The target is a Knr4/Smi1-like domain-containing protein from Ralstonia.

Target sequence: MAPGYVVLWPVDKIADYNSDFEIETYAPGFVAFGGNGGGELLVFDLTGAVFMLPMIGMEPQYARRIAESFQDLAKRFQV

Starting antibody Fv, with VH and VL each numbered sequentially: VH: QVQLQESGPGLVKPSETLSLTCTVSGYSSSGRYYWNWIRQPFGKGLEWMGYISDDGTTRFNPSLKNRVTISRDTSKNQFSLKLSSVTAADTAVYYCARESVEEYMAYWGQGTTVTVSS VL: DIQMTQSPSSLSASVGDRVTITCRASQDIIGLLNWYQQKPGKAPKLLIYYASNLQSGVPSRFSGSGSGTDYTFTISSLQPEDIATYFCQQLMGFRPTFGGGTKLEIK

Predicted structure:
Amino acid sequence: MAPGYVVLWPVDKIADYNSDFEIETYAPGFVAFGGNGGGELLVFDLTGAVFMLPMIGMEPQYARRIAESFQDLAKRFQV
Amino acid sequence: QVQLQESGPGLVKPSETLSLTCTVSGYSSSGRYYWNWIRQPFGKGLEWMGYISDDGTTRFNPSLKNRVTISRDTSKNQFSLKLSSVTAADTAVYYCARESVEEYMAYWGQGTTVTVSS
Amino acid sequence: DIQMTQSPSSLSASVGDRVTITCRASQDIIGLLNWYQQKPGKAPKLLIYYASNLQSGVPSRFSGSGSGTDYTFTISSLQPEDIATYFCQQLMGFRPTFGGGTKLEIK
């Protein structure tokens, strides 16, 4: 099941945005790389699997797996 | 449809604990909700104080130096704020608000004024 | 903390005028900004979410735009019922912060 809308962050902003969201504090083990425009972040874990992570009440247990990899996610958009 | 209403004493003495309750009506059983307290001193901007989630997780504004406690009584559809060791700087209008990923912070109570005065 | 600087602090305009209010963030907030209307004695009402999306039931004369650090709220044709104070709120990180507000009055 592909997400409906995604915004990918520029590579040179990823470290700054992860710091701004305090990802290491509130969702350790994830790196955010984008968002869905509706209150969720696109993140990947250490294996490269892709999750949706809510910005409100951010915690690892609320991360929802949506793809096994970024490449797998890209196939689901079929664009 | 969902409605929130703040209640509690309007006058609190310095050094005492401010205690407010938000009563929630017009339930929704769907989604994951965060129950917020926000205050607004007169002539100043809004300040987020903290939330309690549906599963009981709390987060607080660090600027309040651990003076804030937020709790929930699900049997009465209420959540509460306690702010300890108050001073005149804590005089404000206090709001409760429901927050979710789907609805943002669209539902607020009407607000209740709390004055801290001897 | 991300500081939100809102301007102007007050504004007087005539019915039918185009009204513009700005918020500037102390850092890039990537469009994570809401706009609220607050009438005297009332709670804030959400008008615009995520910079540019109109909340359900809000008249189309209200709009928002911006990216990065600079965000703009517009009323295309001011109506008498639009007298209120308007606030922005940033949503980046776990601690939301608000603009200082703009008090809008009718001439």
């Amino acid at each position: 099941m592909a997400p409906g809308y995604v915004v990918l962050w520029p590579v040179d902003k990823i470290a700054d945005y992860n710091s701004d969201f305090e990802i290491e504090t509130y969702a350790p083990g994830f790196v955010a790389f984008g968002g869905n425009g509706g209150g969720e972040l696109l993140v990947f874990d250490l294996t490269g699997a892709v999750f949706m992570l809510p910005m409100i009440g951010m915690e690892p247990q609320y991360a929802r797996r949506i793809a096994e990899s970024f490449q797998d996610l890209a196939k689901r958009f079929q664009v | 449809q969902v409605q929130l209403q703040e209640s509690g004493p309007g006058l609190v003495k310095p050094s005492e604990t401010l205690s407010l309750t938000c009563t929630v009506s017009g339930y929704s059983s769907s989604g994951r909700y965060y129950w917020n307290w926000i205050r607004q001193p007169f002539g100043k901007g809004l300040e987020w104080m903290g939330y309690i989630s549906d599963d009981g997780t709390t987060r607080f504004n660090p600027s309040l130096k651990n003076r804030v406690t937020i709790s929930r009584d699900t049997s009465k559809n209420q959540f509460s704020l306690k702010l300890s060791s108050v001073t005149a700087a804590d005089t404000a209008v206090y709001y409760c608000a429901r927050e979710s990923v789907e609805e943002y912070m669209a539902y607020w109570g009407q607000g209740t004024t709390v004055t801290v005065s001897s | 903390d991300i500081q939100m600087t809102q301007s102007p602090s007050s504004l007087s305009a005539s019915v039918g005028d185009r009204v513009t209010i700005t918020c500037r963030a102390s850092q890039d907030i990537i469009g994570l900004l809401n706009w609220y209307q607050q009438k005297p004695g009332k709670a804030p009402k959400l008008l615009i979410y995520y910079a540019s999306n109109l909340q359900s039931g809000v008249p189309s004369r209200f709009s928002g735009s911006g990216s990065g650090t600079d965000y703009t709220f517009t009323i295309s044709s001011l109506q008498p019922e639009d007298i209120a104070t308007y606030f922005c709120q940033q949503l980046m990180g776990f601690r939301p912060t608000f603009g200082g507000g703009t008090k809008l009055e009718i001439k």

All structures and mutation effects described here come from computation, not from experiment.

Does VH Y51→H weaken or strengthen the association of the binder with the target?

It is predicted to weaken it greatly. In the starting design, this CDR-H2 tyrosine only grazes target G57, yet with histidine no reliable complex emerges. So slight a contact does not explain the loss, though the larger ring may help support the antibody's own loops. The starting design remains the current lead.

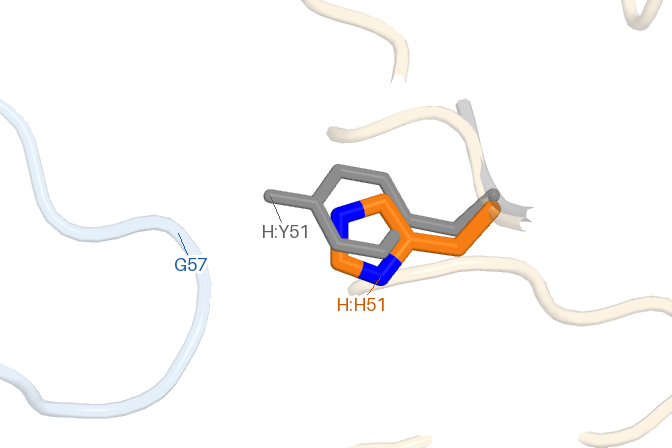
VH Y51→H is overlaid on the earlier pose near target G57, with the old side chain gray, the new one orange and the target blue. Each close-up shows one of several predicted models, with close polar atoms joined by dashes; the text goes by what most predictions agree on, which may be fewer bonds.

Is the VL D28→L mutant a poorer binder than the current lead?

Yes, it is predicted to be a far poorer binder. D28, in CDR-L1, lies against Y17 on a target helix and hydrogen-bonds to it. Leucine cannot make that bond, which may be why the mutant finds no convincing position on the target. D28 stays.

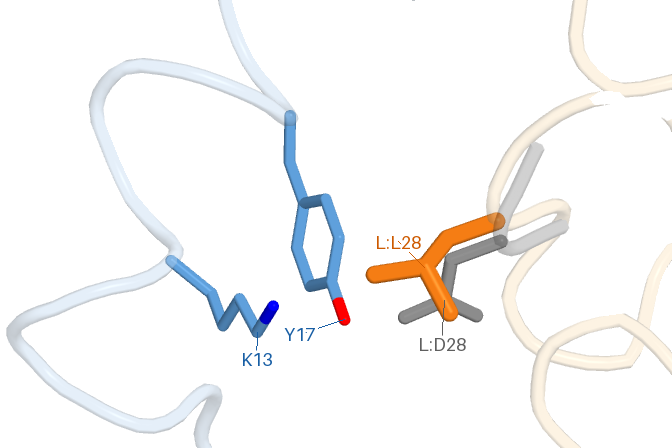
VL D28→L is overlaid on the earlier pose beside target K13 and Y17.

Would VH S100→N make the binder better?

Probably not; it looks worse in the prediction. Serine and asparagine at this CDR-H3 position both just brush target I56, so the contacts leave the difference unexplained. The serine is kept.

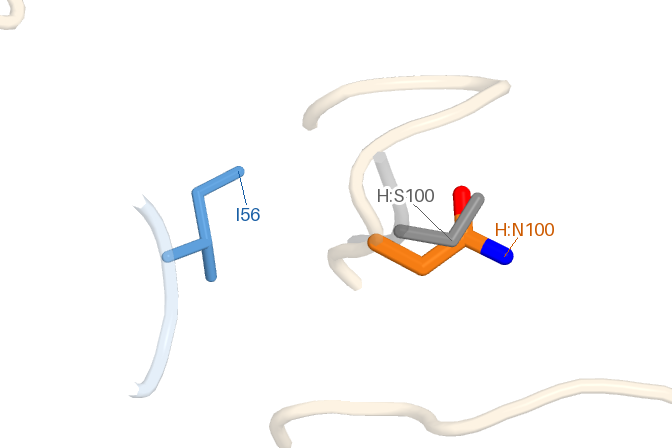
VH S100→N is shown with target I56.

Would ordering VL D28→N give me a better binder than I have now?

No, expect a much worse one. Asparagine is close to aspartate in shape and could in principle still hydrogen-bond to target Y17, but the mutant cannot be placed with confidence. Since leucine and asparagine both remove the negative charge, the carboxylate itself seems to matter, and D28 is retained.

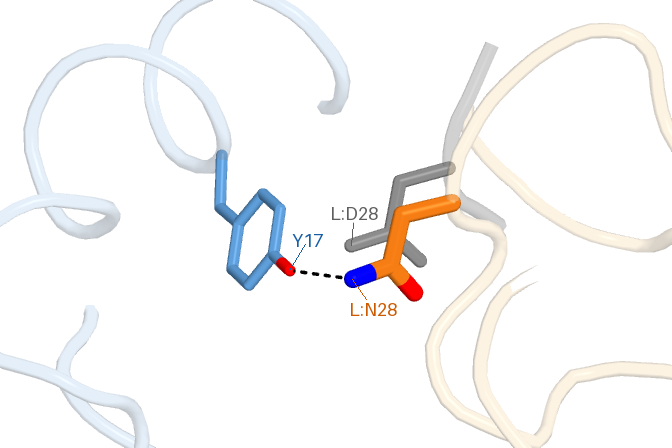
VL D28→N appears next to target Y17.

Does VH D55→W loosen or tighten the binder's hold on the target?

It is predicted to loosen it sharply. D55, in CDR-H2, hydrogen-bonds to Y62 on a target helix, whereas the tryptophan mutant has no dependable binding mode. The bulky ring probably both forfeits that bond and crowds the site. The current lead is unchanged.

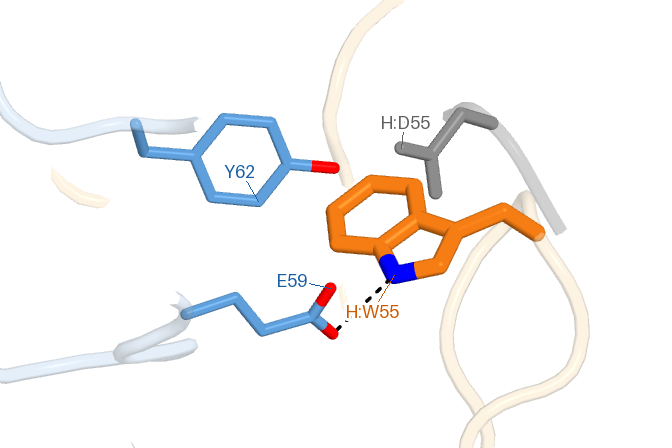
VH D55→W is drawn with target E59 and Y62.

Is the VL M92→I mutant a poorer binder than the current lead?

Yes, far poorer by prediction. M92, in CDR-L3, nestles against target Y17, D20 and F21, and with isoleucine the arrangement of the complex becomes uncertain. Both side chains are hydrophobic, so shape is the likely issue: flexible methionine can follow a surface that shorter, β-branched isoleucine may not. M92 stays.

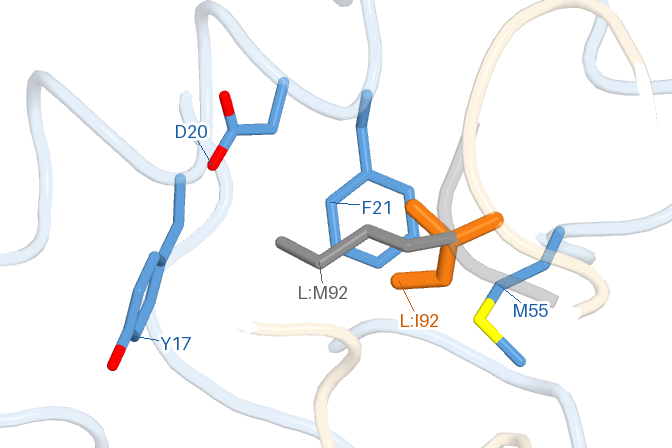
VL M92→I is overlaid on the earlier pose among target Y17, D20, F21 and M55.

Would VH T57→K make the binder better?

Probably, yes; predicted binding improves. Threonine at this CDR-H2 position hardly reaches E59, on a target loop. Lysine is longer and positively charged, and it lies along the glutamate and forms a salt bridge with it, a plausible source of the gain. This mutant becomes the current lead.

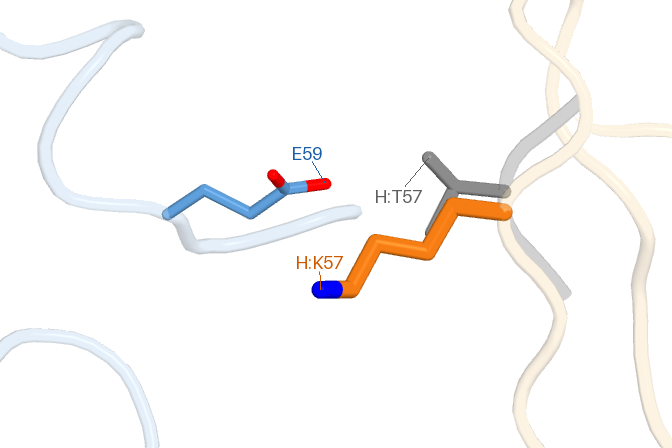
VH T57→K is shown beside target E59.

Would ordering VH K57→H give me a better binder than I have now?

No, it is expected to be a worse binder. Histidine still rests against target E59, but a hydrogen bond replaces the salt bridge. As histidine is mostly uncharged at neutral pH, this suggests that lysine's charge adds something beyond mere contact. K57 is carried forward.

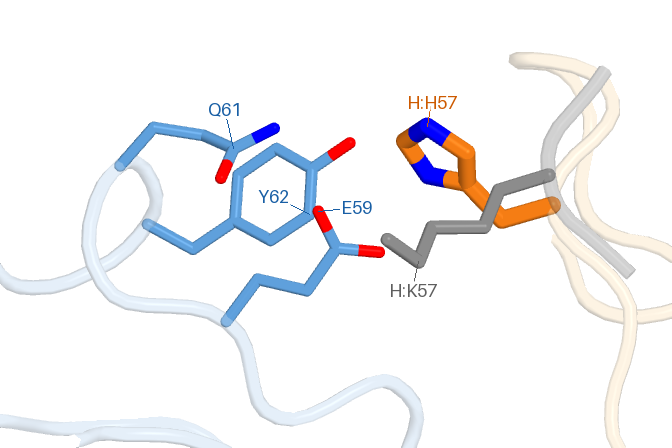
VH K57→H appears with target E59, Q61 and Y62.

Does VH Y104→L weaken or strengthen the association?

It strengthens the modelled association. The CDR-H3 tyrosine skims target G38, while leucine skims target I56 instead. Meanwhile, VL Y50 loses its packing against target G37 and a hydrogen bond to the backbone of target G39. These changes do not account for the improvement. L104 joins VH K57 in the current lead.

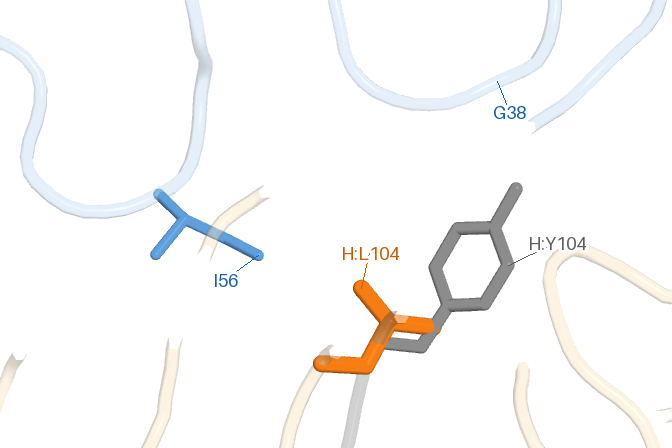
VH Y104→L is drawn with target G38 and I56.

Is the VH S100→L mutant a poorer binder than the current lead?

Yes, it is predicted to be much poorer. Serine makes only glancing contact with target I56, but leucine leaves the binder without a well-defined placement. A larger polar residue and a larger hydrophobic one have now both fared worse here, which suggests that space is tight. S100 stays.

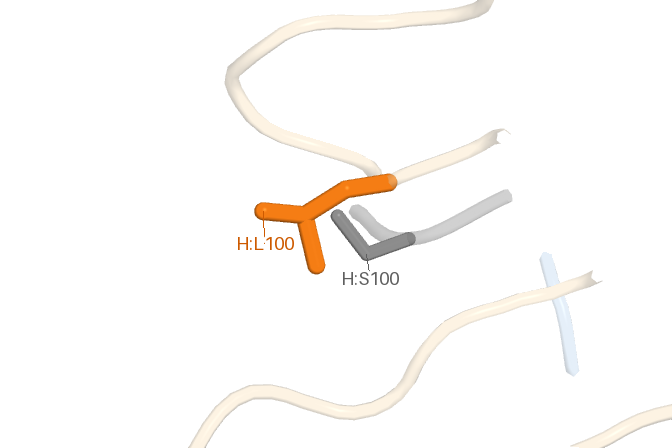
VH S100→L is shown with no target residue near enough to draw.

Would VH R32→Q make the binder better?

Probably not; its computed binding looks worse. R32, in CDR-H1, leans against target Y62, and glutamine trades that packing for a hydrogen bond. VH D55 also gains a hydrogen bond to that tyrosine and escapes the like charge of target E59. These changes sound helpful, so arginine's packing may be worth more than they are. R32 is kept.

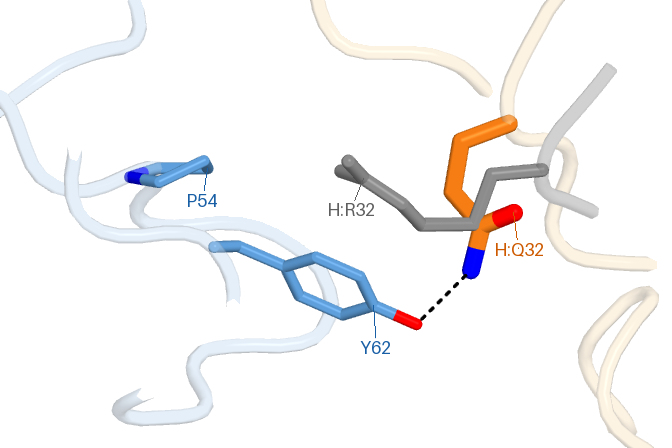
VH R32→Q appears beside target P54 and Y62.

Would ordering VL F94→Q give me a better binder than I have now?

Yes, the prediction is a better binder. The CDR-L3 phenylalanine sits against target Y26. Glutamine preserves that contact and adds a hydrogen bond to the backbone of target F21, so a polar amide seems to use this site more fully than an aromatic ring does. Q94 enters the current lead alongside VH K57 and L104.

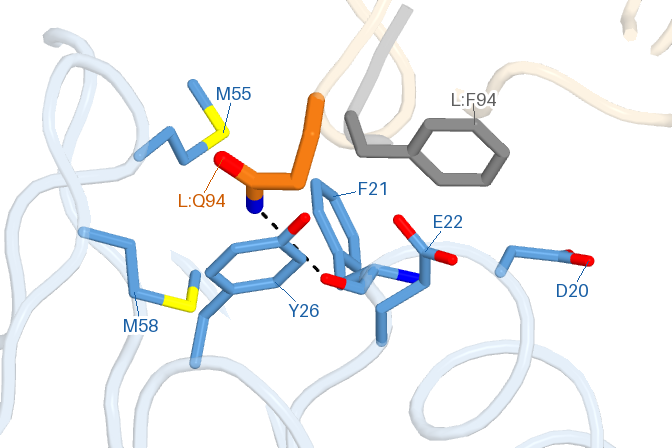
VL F94→Q is shown among target D20, F21, E22, Y26, M55 and M58.

Does VH R32→G weaken or strengthen the association?

It weakens the predicted association. Glycine has no side chain to lay against target Y62 and makes no lasting contact with the target. Elsewhere, VH R59 gains packing with target G57 and a salt bridge to target E59, and VH D55 is no longer close to that glutamate. VL Y50 gains a hydrogen bond to the backbone of target G39, while VL Q94 loses its bond to target F21. Both replacements for R32 give up packing against Y62, pointing to that contact as the valuable one. The arginine stays.

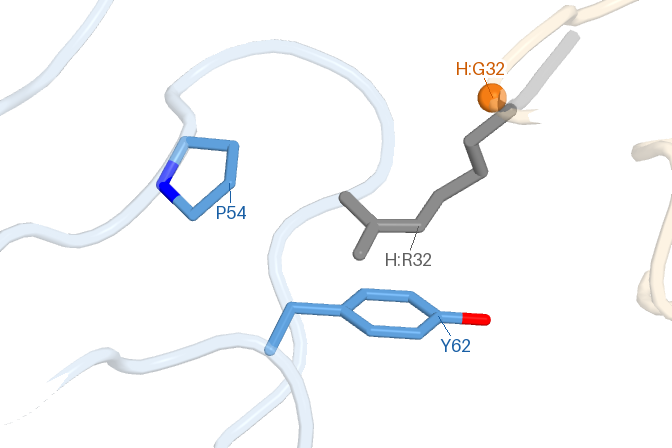
VH R32→G is drawn with target P54 and Y62.

Is the VL Q94→V mutant a poorer binder than the current lead?

Yes, it is modelled as a poorer binder. Valine keeps the contact with target Y26 but loses the hydrogen bond to the target F21 backbone. As with phenylalanine, touching Y26 alone appears to be worth less, and Q94 is retained.

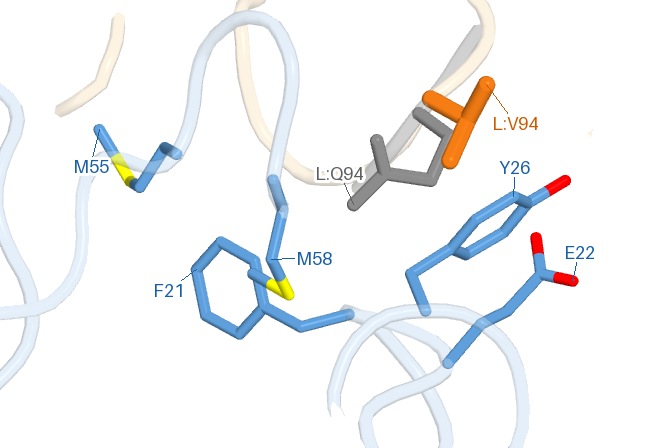
VL Q94→V appears among target F21, E22, Y26, M55 and M58.

Would VL Q94→P make the binder better?

Probably not; predicted binding looks about unchanged. Proline also gives up the hydrogen bond, but its compact ring fits against target F21 and E22 as well as Y26. The broader packing may compensate for the missing bond. With no clear gain, the current lead keeps Q94.

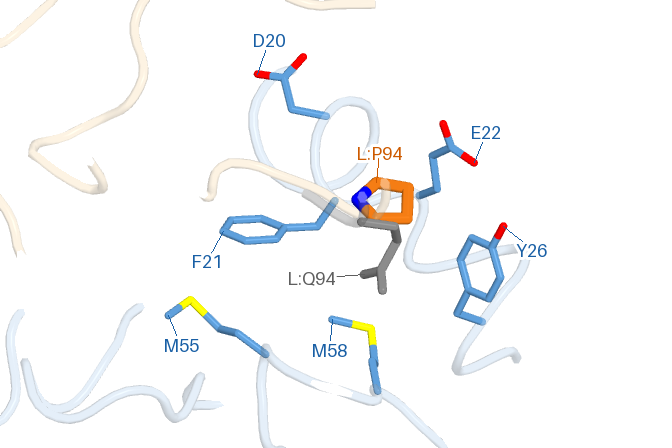
VL Q94→P is shown among target D20, F21, E22, Y26, M55 and M58.

Which design comes out best overall?

The one carrying VH T57→K, VH Y104→L and VL F94→Q. It has a confidently modelled interface and is predicted to bind far better than the starting design.

Its sequence is: VH: QVQLQESGPGLVKPSETLSLTCTVSGYSSSGRYYWNWIRQPFGKGLEWMGYISDDGKTRFNPSLKNRVTISRDTSKNQFSLKLSSVTAADTAVYYCARESVEELMAYWGQGTTVTVSS VL: DIQMTQSPSSLSASVGDRVTITCRASQDIIGLLNWYQQKPGKAPKLLIYYASNLQSGVPSRFSGSGSGTDYTFTISSLQPEDIATYFCQQLMGQRPTFGGGTKLEIK

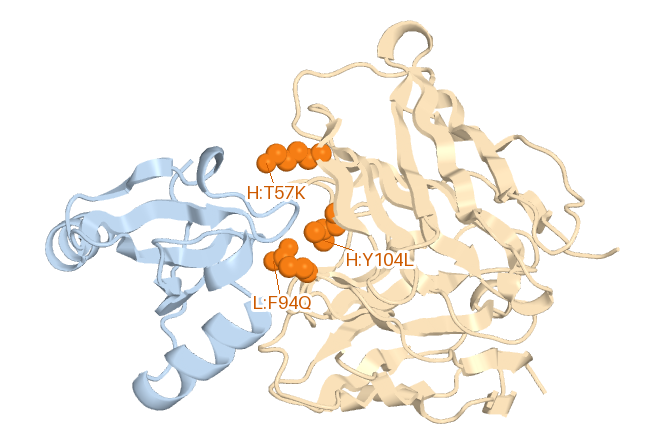
The whole final complex shows the target in pale blue and the binder in pale orange, with VH K57, VH L104 and VL Q94 as orange spheres.

What does this target want from a binder?

Around target Y17, D20 and F21, the predictions favor a carboxylate at VL 28 and a flexible methionine at VL 92, with VL I30 and L32 supplying further hydrophobic contact. At VL 94 they favor a residue that engages target F21 as well as Y26, through glutamine's hydrogen bond or proline's packing.

Around target E59 and Y62, they favor a long, positive side chain at VH 57 for the salt bridge, arginine at VH 32 to lie against the tyrosine, and aspartate at VH 55 to hydrogen-bond to it. Near target I56 and G57, they prefer tyrosine at VH 51, a small serine at VH 100 and leucine at VH 104, although all of these touch the target only lightly.

The predictions argue against neutralizing VL 28 or VH 57, adding bulk at VH 55 or VH 100, branching VL 92 and shortening VH 32. They also caution against assuming that a lightly contacting residue is free to change, or that an extra hydrogen bond repays lost packing.